How can a protein grip a surface that mixes oily side chains with charged ones? The site on Arabidopsis thaliana thioredoxin H4 offers a tryptophan, prolines and methionines that favor burial, alongside charges and loop backbone that need new partners if they give up their water. Our binder is a nanobody, modified by a script. All structures and changes in binding described here come from computation, and none has been measured.

Target sequence: MAAEEGQVIGCHTNDVWTVQLDKAKESNKLIVIDFTASWCPPCRMIAPIFNDLAKKFMSSAIFFKVDVDELQSVAKEFGVEAMPTFVFIKAGEVVDKLVGANKEDLQAKIVKHTGVTTA

Starting nanobody: EVQLVESGGRLVRTGGSLRLSCAASGRISITDYTGWFRQAPGKEREVVAAISYSGSDTWHADFVKGRFTISRDNAKNTVYLQMNSLKPEDTAVYYCAALRLRPDNSFRPYWGQGTQVTVSS

Structure prediction before any mutation:
């Protein structure tokens, strides 16, 4: 069994990204993508929070990490101009976007699109 | 907005050294980082190094470890990339970028024009 449950999926090539995204779309779960950069201080600050959210919502959402410097065409496809940017996909369509490292808004948008409360 | 001009790129021999400069003018923010990036023919652009405005926070890519050093001189509004032990695979157009911190805690790059570095065998 893969150790992917509750873990953020890092994709480093376009081929892996395409396969993993297509697989995630079949699950009917919310897809949350962290568009990040290794040099980016707010990206590094929010990364542990993103990892914790992946564990917390593992039954309801699938979490990806895409480095915009590694996968520039993917970042362009999603219109990412600043880092971090979080993109939310449901039923194969982008339903929301969060620009910047705001942990409260990040969790609120996950709750909104999964319907899972933290109580 | 901020204007960035790279300079110092030239032809050098393998094992040689070169210092690139990135002079900033116009709208300069003390919260910005400055980065050096490079793009070799047929390859995607890759980050080389980044430095905070104060110079206290620096980052270098693993593939340049021990060979390249980013630094800055704020009296001149200039960021430098010291490149030592150059190899043919370091041949690329080198870009500096202003990595501007936005109010929403995101960074957005603003690119310079690039300077060509060629390392001959």

Residues are numbered sequentially along each chain, without an antibody numbering scheme. Every substitution is in the binder, and each mutant is compared with the parent sequence, the best design so far.

## Mutant 1: position 105

Binder N105, in the CDR3 loop, forms a backbone-to-backbone hydrogen bond with target A101. What does N to W at position 105 do?

Prediction: The mutant ranks lower, and the parent sequence stays. No reliable pose emerges, but a bulky ring may make that backbone pairing harder to reach.

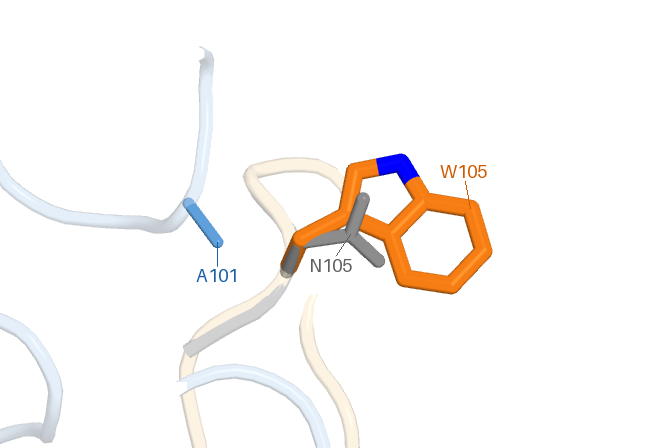
N to W at position 105 with target A101, showing the old side chain in gray, the new in orange and the target in blue. Only one of the repeated predictions is pictured each time, with dashes for its possible hydrogen bonds; only those that persist from model to model count as bonds in the text.

## Mutant 2: positions 99 and 101

In CDR3, L99 rests against target W39, while L101 only grazes target P42. What follows from L to R at position 99 with L to K at position 101?

Prediction: Predicted affinity is probably lower, so both leucines stay. The pose is uncertain, though charges could be costly beside these nonpolar rings.

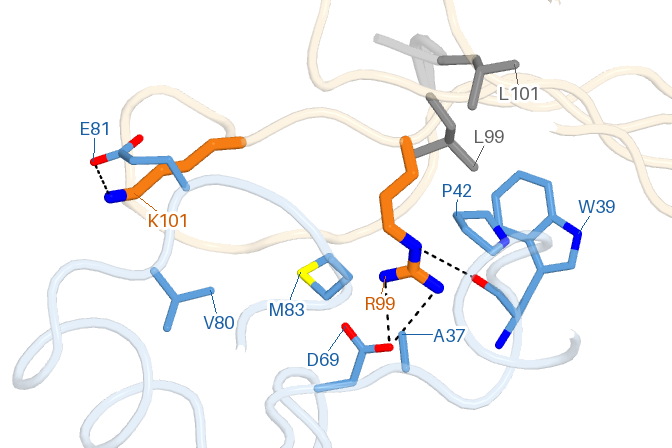
L to R at position 99 and L to K at position 101, with target residues including W39 and P42.

## Mutant 3: position 105

Binder N105 still pairs with the backbone of target A101. How does N to M at position 105 fare?

Prediction: Predicted affinity is essentially unchanged, and asparagine is retained. Methionine cannot be placed with confidence, but its flexibility may make it easier to accommodate than tryptophan.

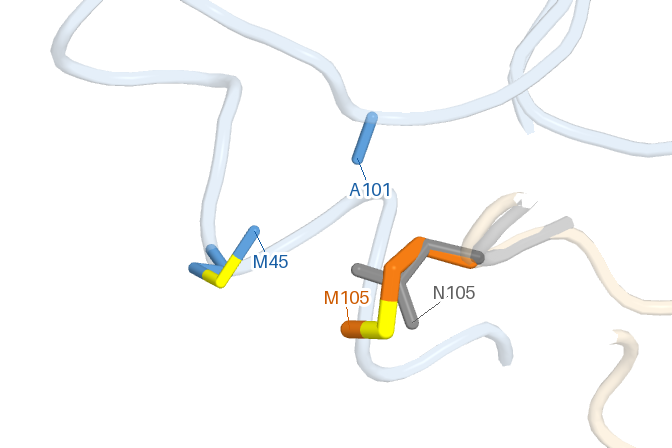
N to M at position 105, with target M45 and A101.

## Mutant 4: positions 99 and 101

Binder L99 contacts target W39, and binder L101 brushes target P42. What about L to W at position 99 with L to F at position 101?

Prediction: The pair is predicted to diminish binding and is dropped. Larger rings may crowd the loop, but there is no dependable pose, and neither substitution can be singled out.

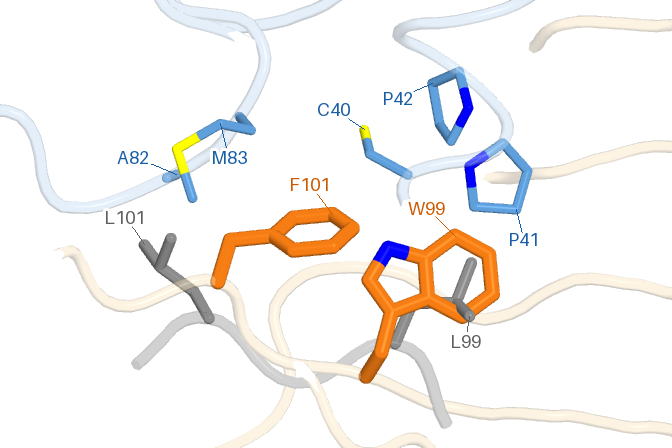
L to W at position 99 and L to F at position 101, with the old binder overlaid on the new pose and target residues including P41, P42 and M83.

## Mutant 5: position 104

D104, in CDR3, lies against target V99. What happens with D to T at position 104, which removes a charge?

Prediction: Predicted affinity decreases, so aspartate stays. With the geometry unresolved, the contacts offer no explanation.

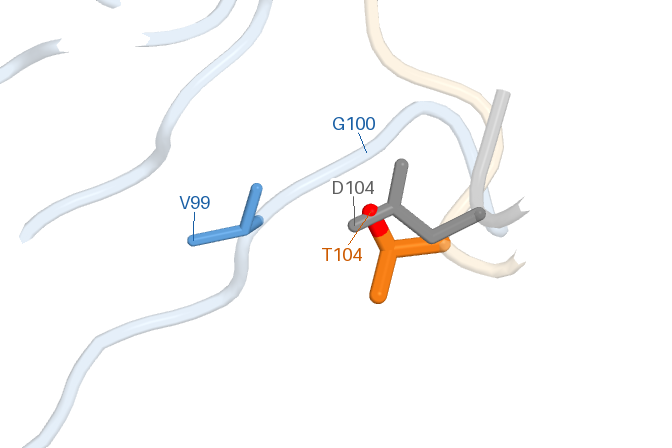
D to T at position 104, with target V99 and G100.

## Mutant 6: positions 99 and 104

Binder L99 and D104 touch target W39 and V99, respectively. What is the effect of L to F at position 99 with D to F at position 104?

Prediction: The predicted effect is negative, and neither is kept. No trustworthy pose results, and either substitution could be responsible.

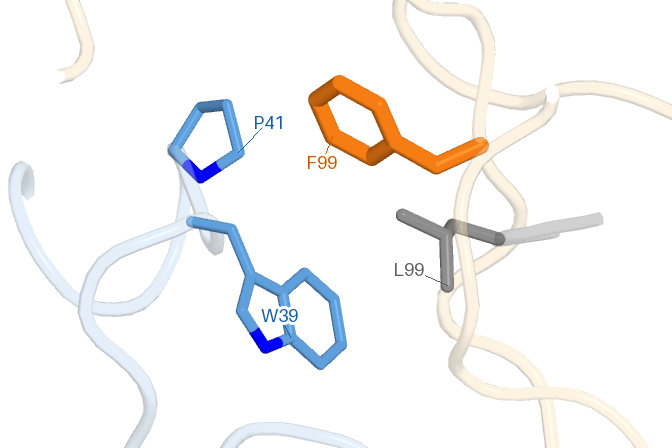
L to F at position 99, with target W39 and P41.

## Mutant 7: position 99

Binder L99 offers target W39 a branched hydrocarbon. How does L to H at position 99 compare?

Prediction: Histidine ranks lower and is set aside. Its placement is unclear, but a flat, polar ring may fit here less well than leucine.

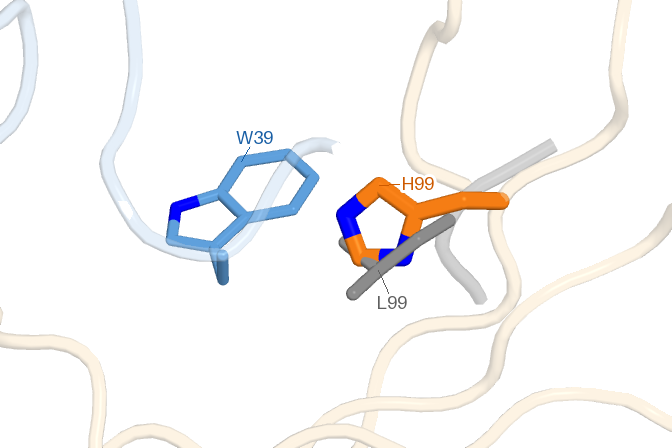
L to H at position 99, with target W39.

## Mutant 8: position 104

Binder D104 sits beside the hydrophobic target V99. What does D to M at position 104 change?

Prediction: Predicted affinity is lower, leaving the parent sequence in place. No firm pose explains why, though hydrophobicity alone seems insufficient here.

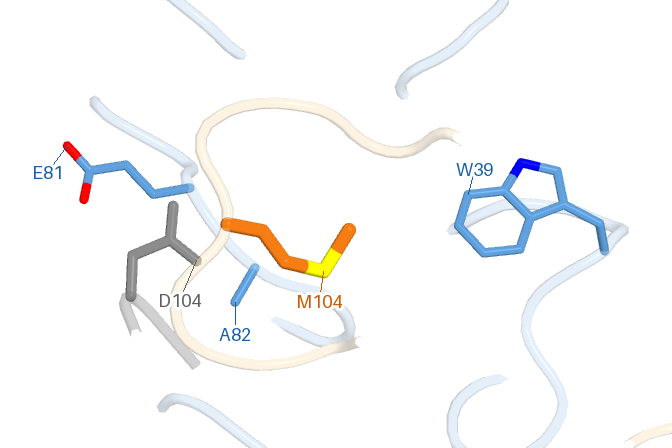
D to M at position 104, with the old binder overlaid on the new pose and target W39, E81 and A82.

## Mutant 9: position 107

F107, in CDR3, nestles against target W39, P41 and P42, and its backbone hydrogen-bonds to that of target M83. What comes of F to Y at position 107?

Prediction: The substitution is predicted to boost binding and joins the parent sequence. Tyrosine keeps the same contacts, its ring well suited to tryptophan and proline surfaces. Those contacts do not reveal why the added hydroxyl helps.

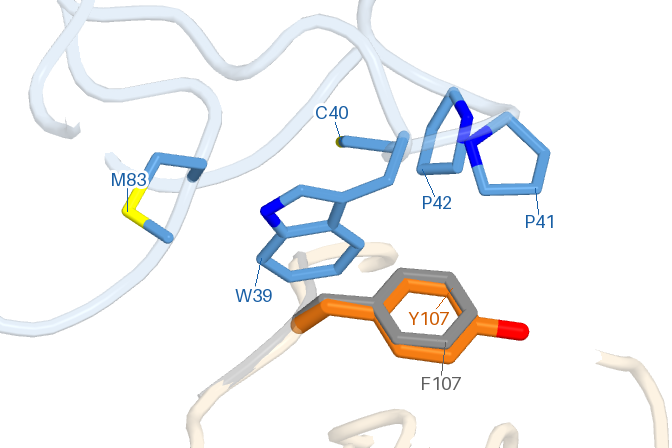
F to Y at position 107, with target W39, C40, P41, P42 and M83.

## Mutant 10: position 57

D57, in CDR2, forms a salt bridge with target R44. How does the design respond to D to Y at position 57?

Prediction: Predicted affinity decreases sharply, and aspartate remains. The new pose is unreliable, but neutral tyrosine cannot preserve the charge pairing, a likely cost.

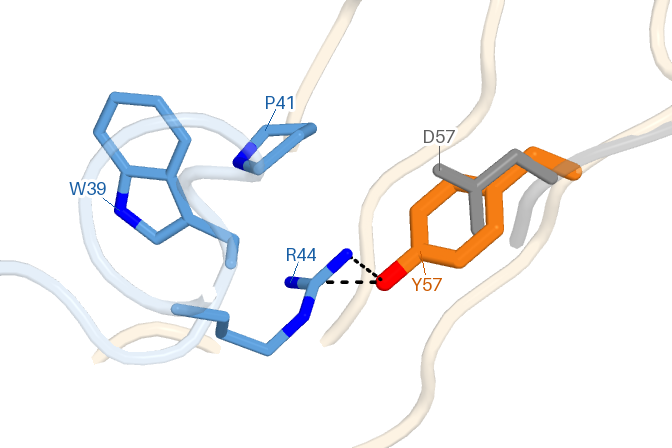
D to Y at position 57, with target W39, P41 and R44.

## Mutant 11: position 99

Binder L99 leans on target W39. What happens with L to M at position 99, which keeps the side chain nonpolar?

Prediction: The mutant ranks far lower, so leucine stays. There is no convincing pose, but taken with the other replacements, this suggests that leucine's branched shape matters beyond its oiliness.

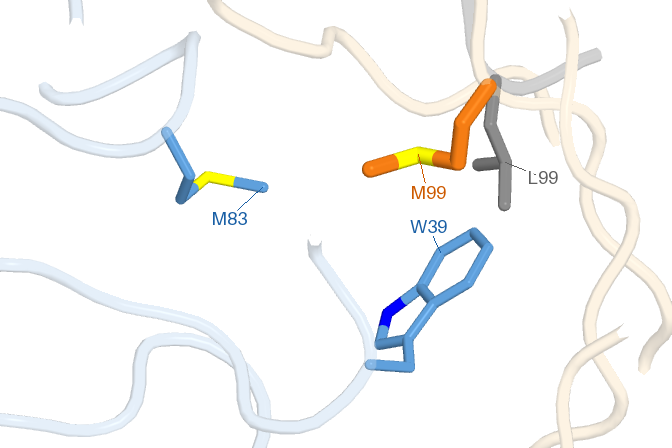
L to M at position 99, with target W39 and M83.

## Mutant 12: position 59

W59, in CDR2, presses against target S38 and W39. What follows from W to Y at position 59?

Prediction: Predicted affinity increases, and Y59 is carried forward with Y107. Tyrosine keeps the packing and adds a hydrogen bond to target S38, which may explain the gain. In the binder's framework, F37 now touches target D69, and R45 gains a hydrogen bond to target Q72.

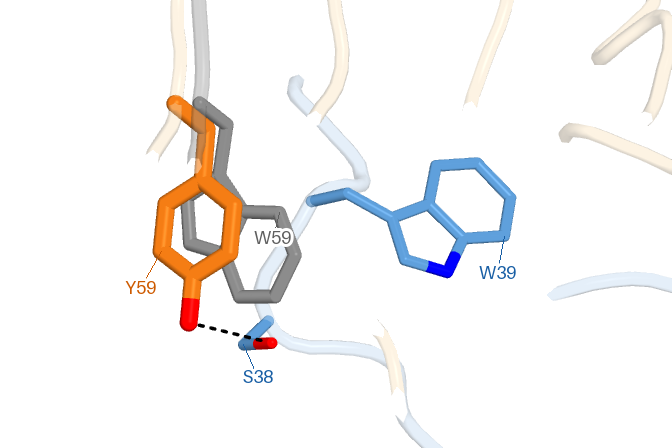
W to Y at position 59, with target S38 and W39.

## Mutant 13: position 107

Binder Y107 contacts target W39, P41 and P42 and pairs with the backbone of target M83. With binder Y59 present, what does Y to F at position 107 do?

Prediction: The predicted effect is strongly negative, so tyrosine is retained. The reversal gives no settled pose. It again suggests that the hydroxyl matters, although no partner for it is identified.

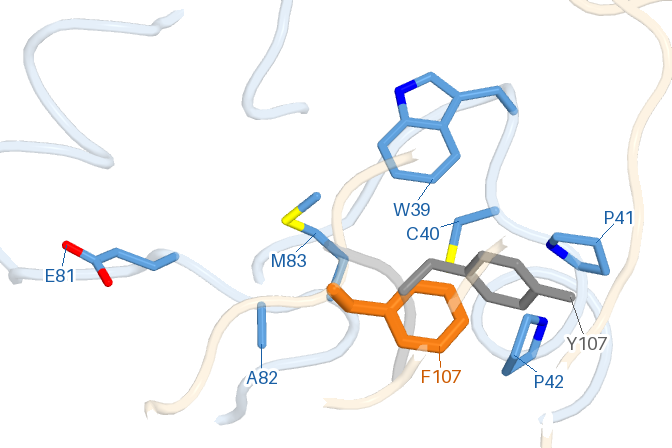
Y to F at position 107, with target residues including W39, P41, P42 and M83.

## Mutant 14: positions 50 and 104

A50, in CDR2, scarcely reaches target W39, while binder D104 touches target V99. What results from A to Y at position 50 with D to Y at position 104?

Prediction: The mutant ranks far higher and becomes the parent sequence. Binder Y50 lies against target W39, and binder Y104 makes a backbone-to-backbone hydrogen bond with target A101. Fuller coverage of the tryptophan and better backbone pairing may both contribute, but neither substitution is tested alone.

Elsewhere, binder Q39 gains a hydrogen bond to target Q72, binder R45 settles against target D69, and binder E44 approaches the like-charged target E70. Binder Y33, F37 and V47 lose their respective contacts with target P41, D69 and W39.

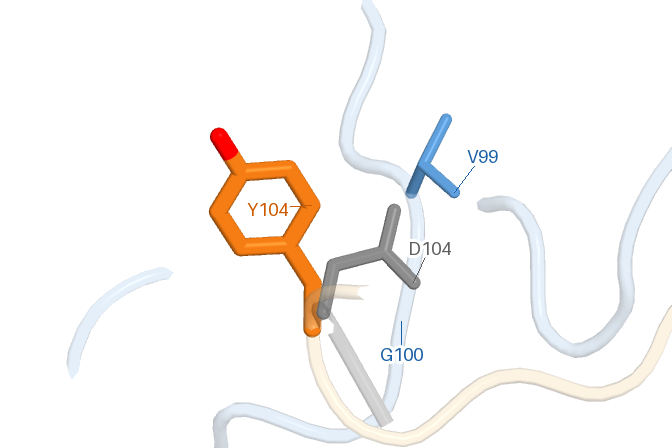
D to Y at position 104, with target V99 and G100.

## Mutant 15: positions 108 and 109

In CDR3, R108 touches target E81 and A82 and forms a salt bridge with that glutamate, while binder P109 meets target W39 and M83. What about R to K at position 108 with P to H at position 109?

Prediction: The mutant ranks about level, and the parent sequence stands. The pose changes: binder K108 has no lasting target contact, while binder H109 hydrogen-bonds to the backbone of target W39. Gains and losses may cancel.

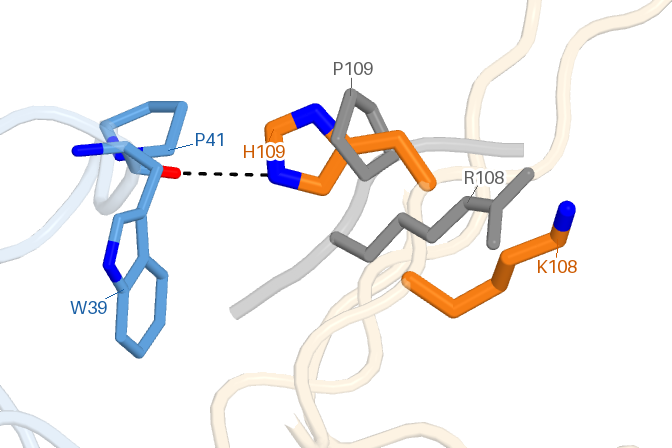
R to K at position 108 and P to H at position 109, with the old binder overlaid on the new pose and target W39 and P41.

## What the predictions favor

The best design overall is mutant 14, with new tyrosines at positions 50, 59, 104 and 107. Its predicted affinity is far higher than the starting nanobody's, and its interface is modelled with confidence.

Final sequence: EVQLVESGGRLVRTGGSLRLSCAASGRISITDYTGWFRQAPGKEREVVAYISYSGSDTYHADFVKGRFTISRDNAKNTVYLQMNSLKPEDTAVYYCAALRLRPYNSYRPYWGQGTQVTVSS

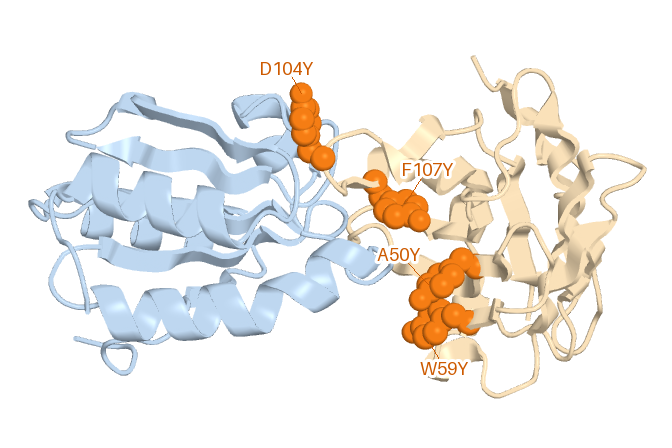
The final complex, with the target in pale blue, the binder in pale orange and side chains that differ from the start as orange spheres.

The predictions favor surrounding target W39 with aromatic and nonpolar side chains, here binder F37, Y50, L99, Y107 and P109. They also favor backbone pairing, from binder Y107 to target M83 and from binder Y104 and N105 to target A101. Polar partners complete the interface: binder R45 and R108 form salt bridges with target D69 and E81, respectively, and binder Q39 and R45 hydrogen-bond to target Q72.

In the binder, the preferred side chains are leucine at 99, tyrosine at 59 and 107, and tyrosines at 50 and 104 as a pair. Aspartate is favored over tyrosine at 57, although neither 57 nor 59 is among the final model's main contacts. The predictions argue against replacing L99, removing the hydroxyl of Y107, placing tryptophan at 105, or using threonine or methionine at 104.